Mutating a minibinder against CutA

The target is the bacterial divalent-cation tolerance protein CutA.

Target sequence: MTSKPSSRQAADSRESRENRDSQWTTLCVVTTTVADAAEADDLGRSLVAAKAAACVQSESITSYYEWDGVLQATPEWRLVCKTLPDALPRLTELLRKQHSYEVPQISMRTELCLQDYAQWLRKQVHA

Starting binder: DFDPDDAIGVAEAGVEALRGWSRERQAALLERRIEQFRRKLARTRDEDIREFARLNIAVFEEALREL

Predicted structure:
């Protein structure tokens, strides 16, 4: 491209798009629910210690659902596990193997995070 | 594909993560984890999950003896 305005505009637009893309990268967030705080603590510690998740956040929740025709309001604990795409299979298997429920809620979503946070995550997890 | 060496490594990392706590708190946490895995053994038919549980129990019991 020459020094014409369109060449500079294209370069500026490309640089802005590339800079935005390089600032953001993908992380995986896996969510599961356990029956009590003690299990949440044990599982969260285990997943971090095994380097399957860089961070596990725990929170008390109430789960509403119907069982045998009766609305339930059950206290539970939600674990929110942060990991990278290549460590996701390991995290999923450790959750399945350690979870107390026979058919646990285990769900995954992707998020974008800032590159510096992803670099930290990279050091915390093994594929 | 079940990997027993990885399962042992996971359990050992869990024990190492307790190192900063009092002996009493470490014992309580280990005993609770053993009981959770024993209940899982009673409830699952999945042999990989069962073997994972057995290996964790063994590691945690040894850690208790060493406290």
């Amino acid at each position: 491209m020459t020094s014409k305005p369109s060449s500079r505009q294209a370069a500026d637009s490309r640089e802005s798009r590339e800079n935005r893309d390089s600032q953001w990268t993908t992380l995986c967030v896996v969510t599961t629910t356990v029956a009590d705080a003690a299990e949440a603590d044990d599982l969260g510690r285990s997943l971090v210690a095994a380097k399957a998740a860089a961070c596990v956040q725990s929170e008390s929740i109430t789960s509403y659902y119907e069982w045998d025709g009766v609305l339930q309001a059950t206290p539970e604990w939600r674990l929110v596990c942060k990991t990278l795409p290549d460590a996701l299979p390991r995290l999923t298997e450790l959750l399945r193997k350690q979870h107390s429920y026979e058919v646990p809620q285990i769900s995954m979503r992707t998020e974008l995070c800032l590159q510096d946070y992803a670099q930290w995550l990279r050091k915390q997890v093994h594929a | 594909d079940f990997d027993p060496d990885d399962a042992i490594g996971v359990a050992e990392a869990g024990v190492e993560a307790l190192r900063g706590w009092s002996r009493e708190r470490q014992a309580a946490l280990l005993e609770r984890r053993i009981e959770q895995f024993r209940r899982k053994l009673a409830r699952t038919r999945d042999e990989d999950i069962r073997e994972f549980a057995r290996l964790n129990i063994a590691v945690f019991e040894e850690a208790l003896r060493e406290l």

None of these binders has been made or tested; all structures and binding effects are computed predictions.

1. Q: Does leucine in place of Lys40 weaken or strengthen the binder's grip? A: It weakens the predicted grip, so the starting design remains the parent. Lys40, in the binder's second helix, hydrogen-bonds to the backbone of target Arg96 and His99. Leucine's side chain cannot do this, which may be why the variant cannot be placed reliably on the target.

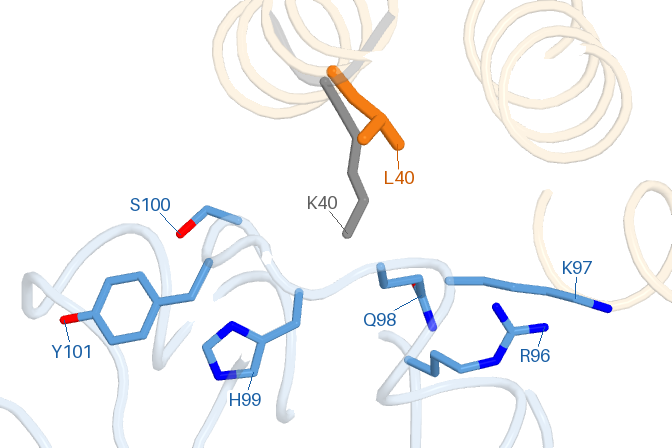
Leucine (orange) in place of Lys40 (gray), overlaid on the parent's pose, with target Arg96 through Tyr101 (blue). Throughout, dashed lines are the polar contacts of just the one model drawn; the text follows the consensus of the predictions, so the two can differ.

2. Q: Our budget covers only variants that improve binding. Does histidine in place of Gly14 qualify? A: It qualifies; predicted binding rises sharply, and this becomes the parent. Gly14, in the first helix, only grazes target Ala49, whereas histidine rests against target Asp42 and Ser46, probably filling empty space. Elsewhere, binder Phe2 gains contact with target Lys97, binder Arg32 a salt bridge to target Asp41, and binder Arg33 a hydrogen bond to target Gln98.

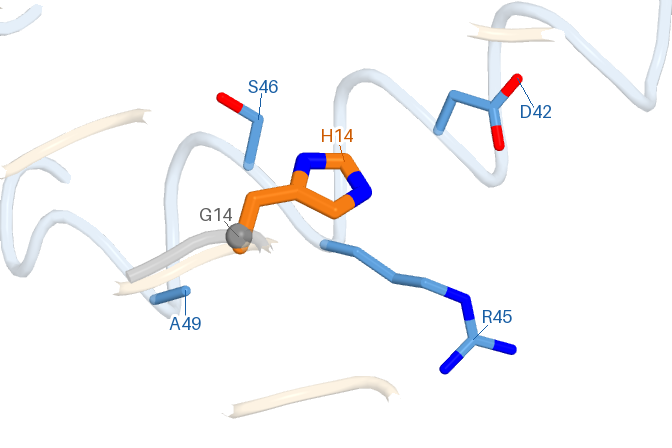
Histidine in place of Gly14, with target Asp42, Arg45, Ser46 and Ala49.

3. Q: Would threonine in place of Ile49 count as affinity maturation? A: Yes, predicted affinity improves, and the mutation is kept. Ile49, in the third helix, lies against target Arg96 and Lys97; the smaller, more polar threonine retains only Lys97. Binder Arg32 loses its bridge to target Asp41, and binder Arg25 approaches the like-charged target Arg45. These contacts do not explain the gain.

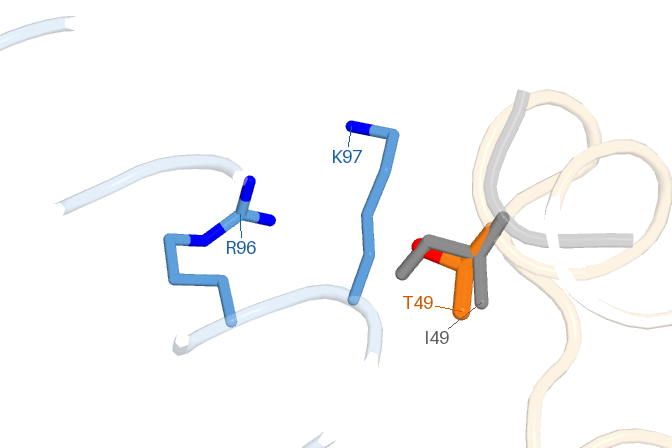
Threonine in place of Ile49, with target Arg96 and Lys97.

4. Q: Is leucine in place of Phe52 worth pursuing? A: No, it is predicted to bind far worse than the parent. From the third helix, Phe52 spans target Leu94, Lys97 and Gln98. The variant has no dependable bound arrangement, suggesting that a smaller hydrophobic group cannot replace the broad ring.

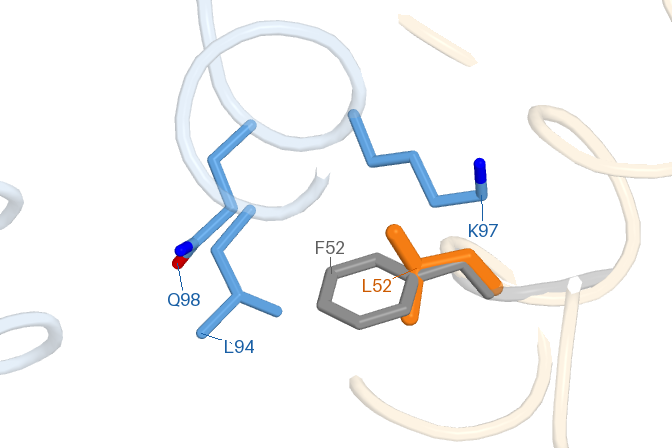
Leucine in place of Phe52, overlaid on the parent's pose, with target Leu94, Lys97 and Gln98.

5. Q: Does histidine in place of Leu29 leave binding unchanged? A: No, computed binding falls steeply. Leu29, in the second helix, just brushes target Asp42 and Arg45; histidine brushes these and Asp41. Binder His14 stops packing against target Asp42, so the new ring may disturb its neighbor.

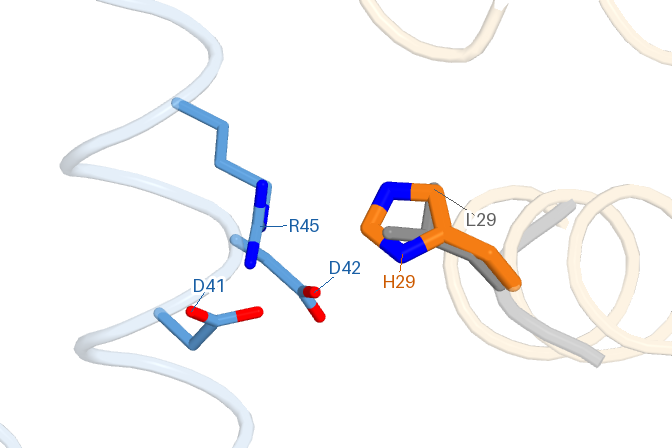
Histidine in place of Leu29, with target Asp41, Asp42 and Arg45.

6. Q: With lysine in place of Arg33, which way does binding move, if at all? A: Far downward, in the prediction. Both side chains reach target Asp42 from the second helix, but lysine lacks the hydrogen bond to target Gln98, and binder Gln36 loses its own to target Asp42. Positive charge alone seems insufficient without arginine's branched set of hydrogen-bond donors.

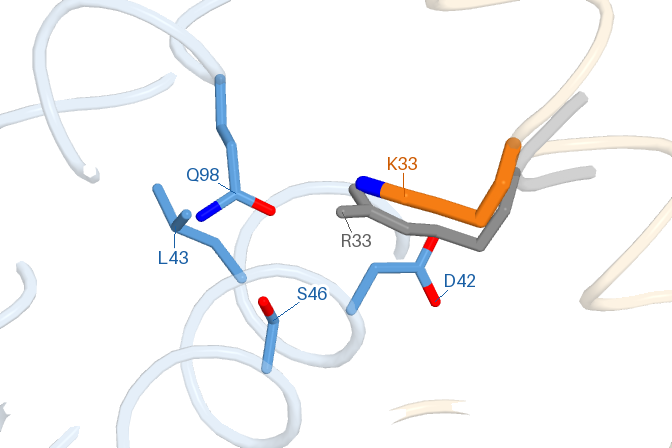
Lysine in place of Arg33, with target Asp42, Leu43, Ser46 and Gln98.

7. Q: Do threonine in place of Arg33 and asparagine in place of Phe52 together loosen or tighten the grip? A: They greatly loosen the modelled grip, leaving no trustworthy placement. In the parent, Arg33 engages target Asp42 and Gln98, and Phe52 covers target Leu94, Lys97 and Gln98. Short polar side chains probably serve neither role, though the blame cannot be divided.

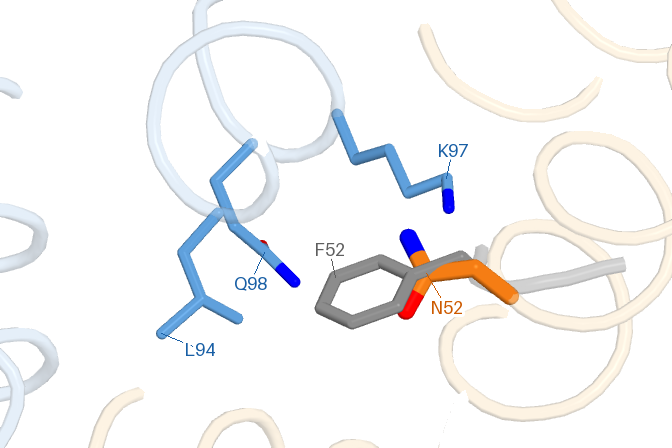
Asparagine in place of Phe52, with target Leu94, Lys97 and Gln98.

8. Q: If we fund only improvements, do valine in place of Leu29 and arginine in place of Gln36 qualify? A: They do; predicted binding goes up, and both enter the parent. In the second helix, binder position 36 trades a hydrogen bond to target Asp42 for salt bridges to target Asp36 and Glu39, also leaning on the latter. Valine still skims target Asp42 but no longer Arg45. A positive charge plausibly suits this acidic patch, but neither mutation is tried alone.

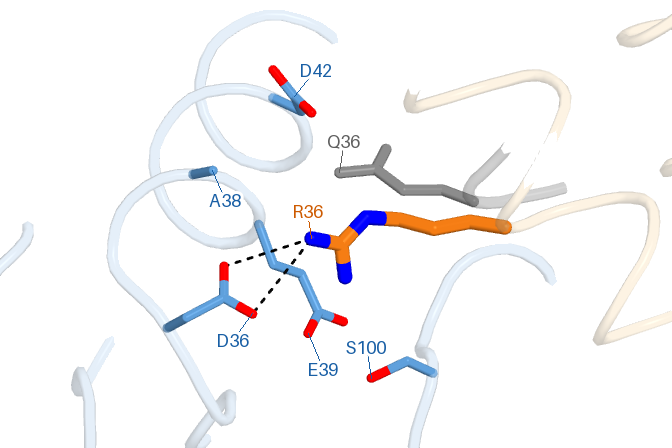
Arginine in place of binder Gln36, with target Asp36, Glu39 and Asp42.

9. Q: Would tyrosine in place of Asp6 mature affinity? A: No, it erodes predicted affinity. Asp6, in the first helix, forms a salt bridge with target Arg90. Tyrosine instead lies against target Arg90 and Leu94, apparently too little compensation for the lost charge pair.

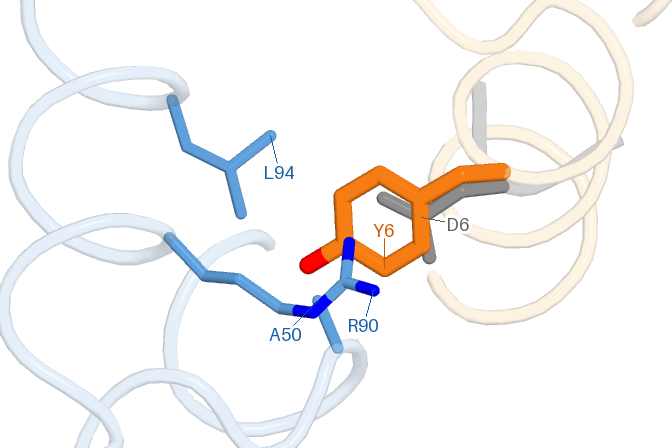
Tyrosine in place of Asp6, with target Ala50, Arg90 and Leu94.

10. Q: Is proline in place of Arg25 worth following up? A: Not for binding, which is predicted to stay about the same, so the parent stands. Arg25, in the second helix, sits near the likewise positive target Arg45; proline makes no lasting target contact. Perhaps the repulsion is minor, or proline's cost to the helix offsets the relief.

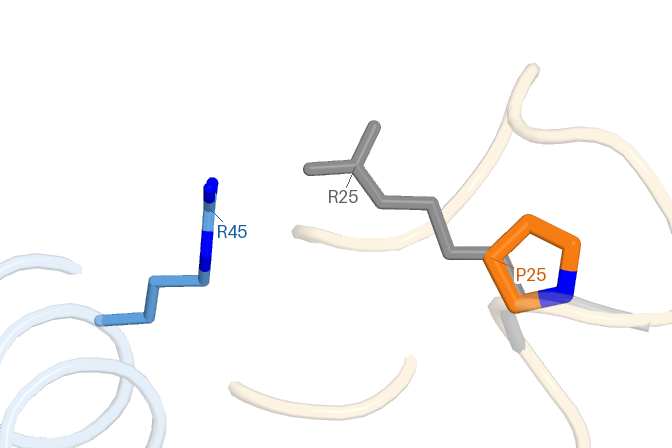
Proline in place of Arg25, with target Arg45.

11. Q: Does binding stay the same with asparagine in place of Arg32? A: No, predicted binding drops greatly. From the second helix, Arg32 rests on target Ala38 and forms a salt bridge with target Asp42, which the short, neutral asparagine scarcely reaches. Binder Arg36 picks up a bridge to that aspartate, seemingly without repairing the loss.

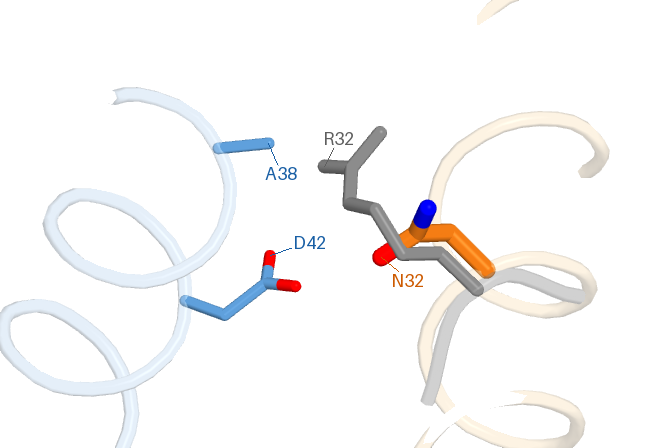
Asparagine in place of Arg32, with target Ala38 and Asp42.

12. Q: For histidine in place of Arg36 plus glutamine in place of Phe52, what is the direction of any change? A: Downward; modelled binding deteriorates badly. Histidine gives up the bridges to target Asp36 and Glu39, instead touching target Ser100 and hydrogen-bonding to the target's Gln98 backbone. Glutamine keeps only target Lys97, which binder Phe2 no longer contacts. Lost charge pairing and lost aromatic packing may both contribute.

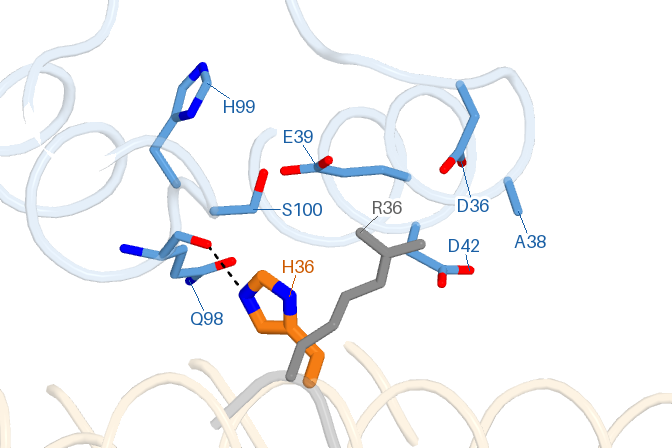
Histidine in place of binder Arg36, with target Asp36, Glu39, Gln98 and Ser100.

13. Q: Does tryptophan in place of Arg32 weaken or strengthen the grip? A: It severely weakens the predicted grip. The ring covers target Ala38, Glu39 and Asp42 but forms no salt bridge. Binder His14 exchanges packing against target Asp42 and Arg45 for hydrogen bonding to Asp42, while binder Arg33 bridges to that aspartate and loses its bond to target Gln98. As with asparagine, the missing positive charge is a likely cause.

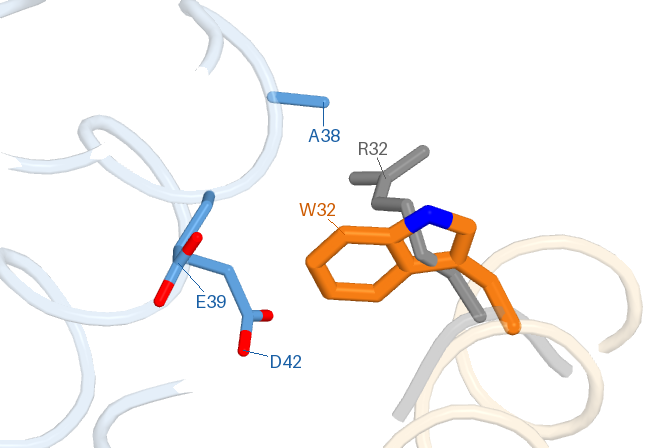
Tryptophan in place of Arg32, with target Ala38, Glu39 and Asp42.

14. Q: With money only for better binders, does tyrosine in place of Lys40 qualify? A: It doesn't; computed binding goes far down. Lysine bonds to the backbone of target Arg96 and His99 and lies along target Lys97. Tyrosine shifts both packing and backbone bonding to target Gln98, His99 and Ser100, and binder Thr49 loses target Lys97. Together with the leucine trial, this suggests the site prefers a flexible, charged amine.

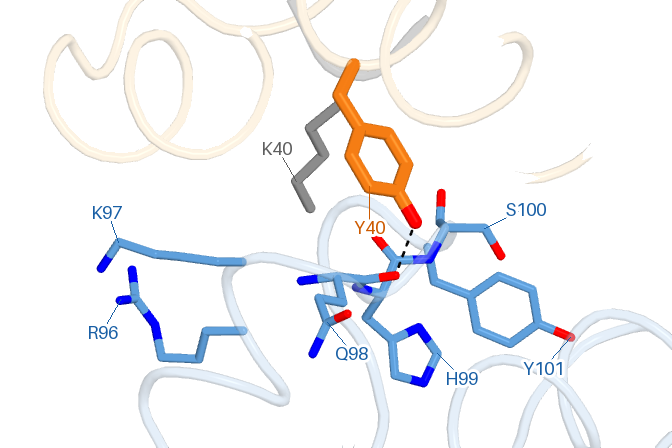
Tyrosine in place of Lys40, with target Arg96 through Tyr101.

15. Q: Is tryptophan in place of Asp48 an affinity-maturing mutation? A: No, expected affinity declines. Either side chain in this third-helix position makes only glancing contact with target Lys97. However, binder Phe2 and Thr49 both lose their packing against that lysine, so the harm may be indirect.

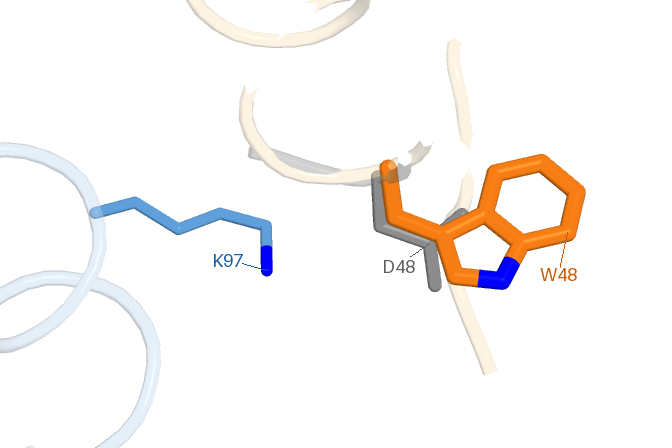
Tryptophan in place of Asp48, with target Lys97.

16. Q: Does leucine in place of Ala13 merit pursuit? A: No, it is expected to bind much worse. Both side chains meet target Ala49 from the first helix, so the extra bulk gains no partner, and binder Thr49 loses contact with target Lys97. Crowding is possible, but the contacts hardly explain so large a drop.

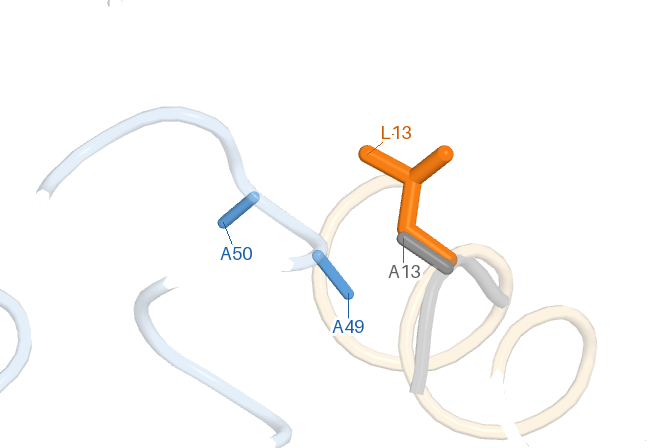
Leucine in place of Ala13, with target Ala49 and Ala50.

17. Q: Do glutamate in place of Arg32 and methionine in place of Arg36 leave binding unchanged? A: No, predicted binding plunges. Glutamate brings negative charge close to target Asp36 and Asp42, while methionine settles against target Gln98 and Ser100. The salt bridges of both arginines vanish, as does binder Arg33's bond to target Gln98. Poorer charge matching is the likely reason, with each mutation's share unknown.

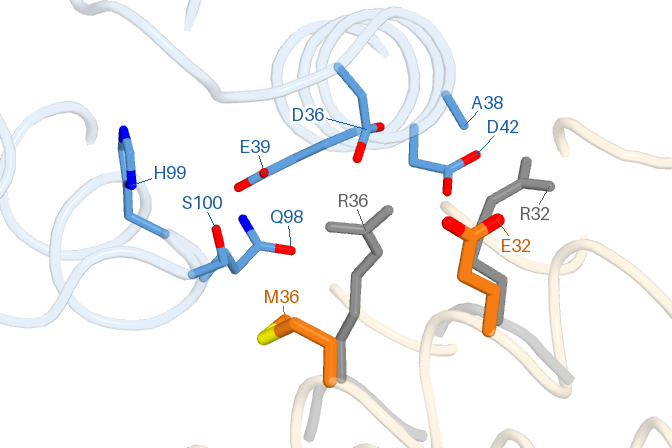
Glutamate in place of Arg32 and methionine in place of Arg36, with target Asp36, Glu39, Asp42, Gln98 and Ser100.

The best design carries His14, Val29, Arg36 and Thr49. Its interface is confidently modelled, and it is predicted to bind far better than the start.

Final binder: DFDPDDAIGVAEAHVEALRGWSRERQAAVLERRIERFRRKLARTRDEDTREFARLNIAVFEEALREL

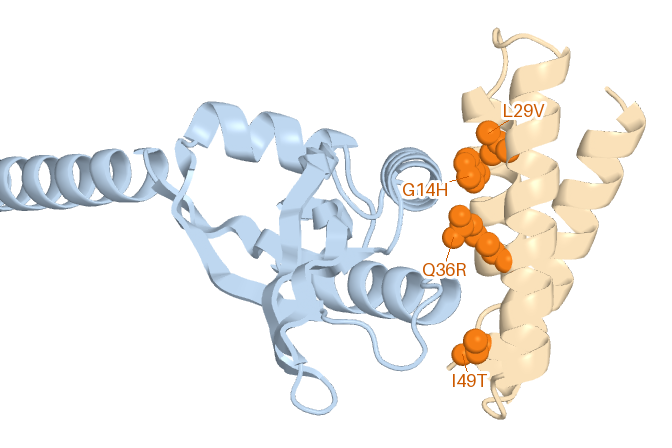
The final complex, with the target pale blue, the binder pale orange and the mutated side chains as orange spheres.

What does CutA want from a binder? The predictions favor arginines at binder positions 32, 33 and 36, facing the target's acidic Asp36, Glu39 and Asp42, with binder His14 against target Asp42, Arg45 and Ser46. Around target Leu94 through His99, they favor the binder's aromatic Phe52, backbone-bonding Lys40 and small, polar Thr49. In the first helix, they prefer an acidic Asp6 opposite target Arg90 and a compact Ala13 opposite target Ala49.

They argue against removing those charge pairs, substituting even lysine at binder position 33, giving up the ring at 52, or introducing leucine at 13, histidine at 29 or tryptophan at 48. In these models, added packing does not make up for a lost salt bridge.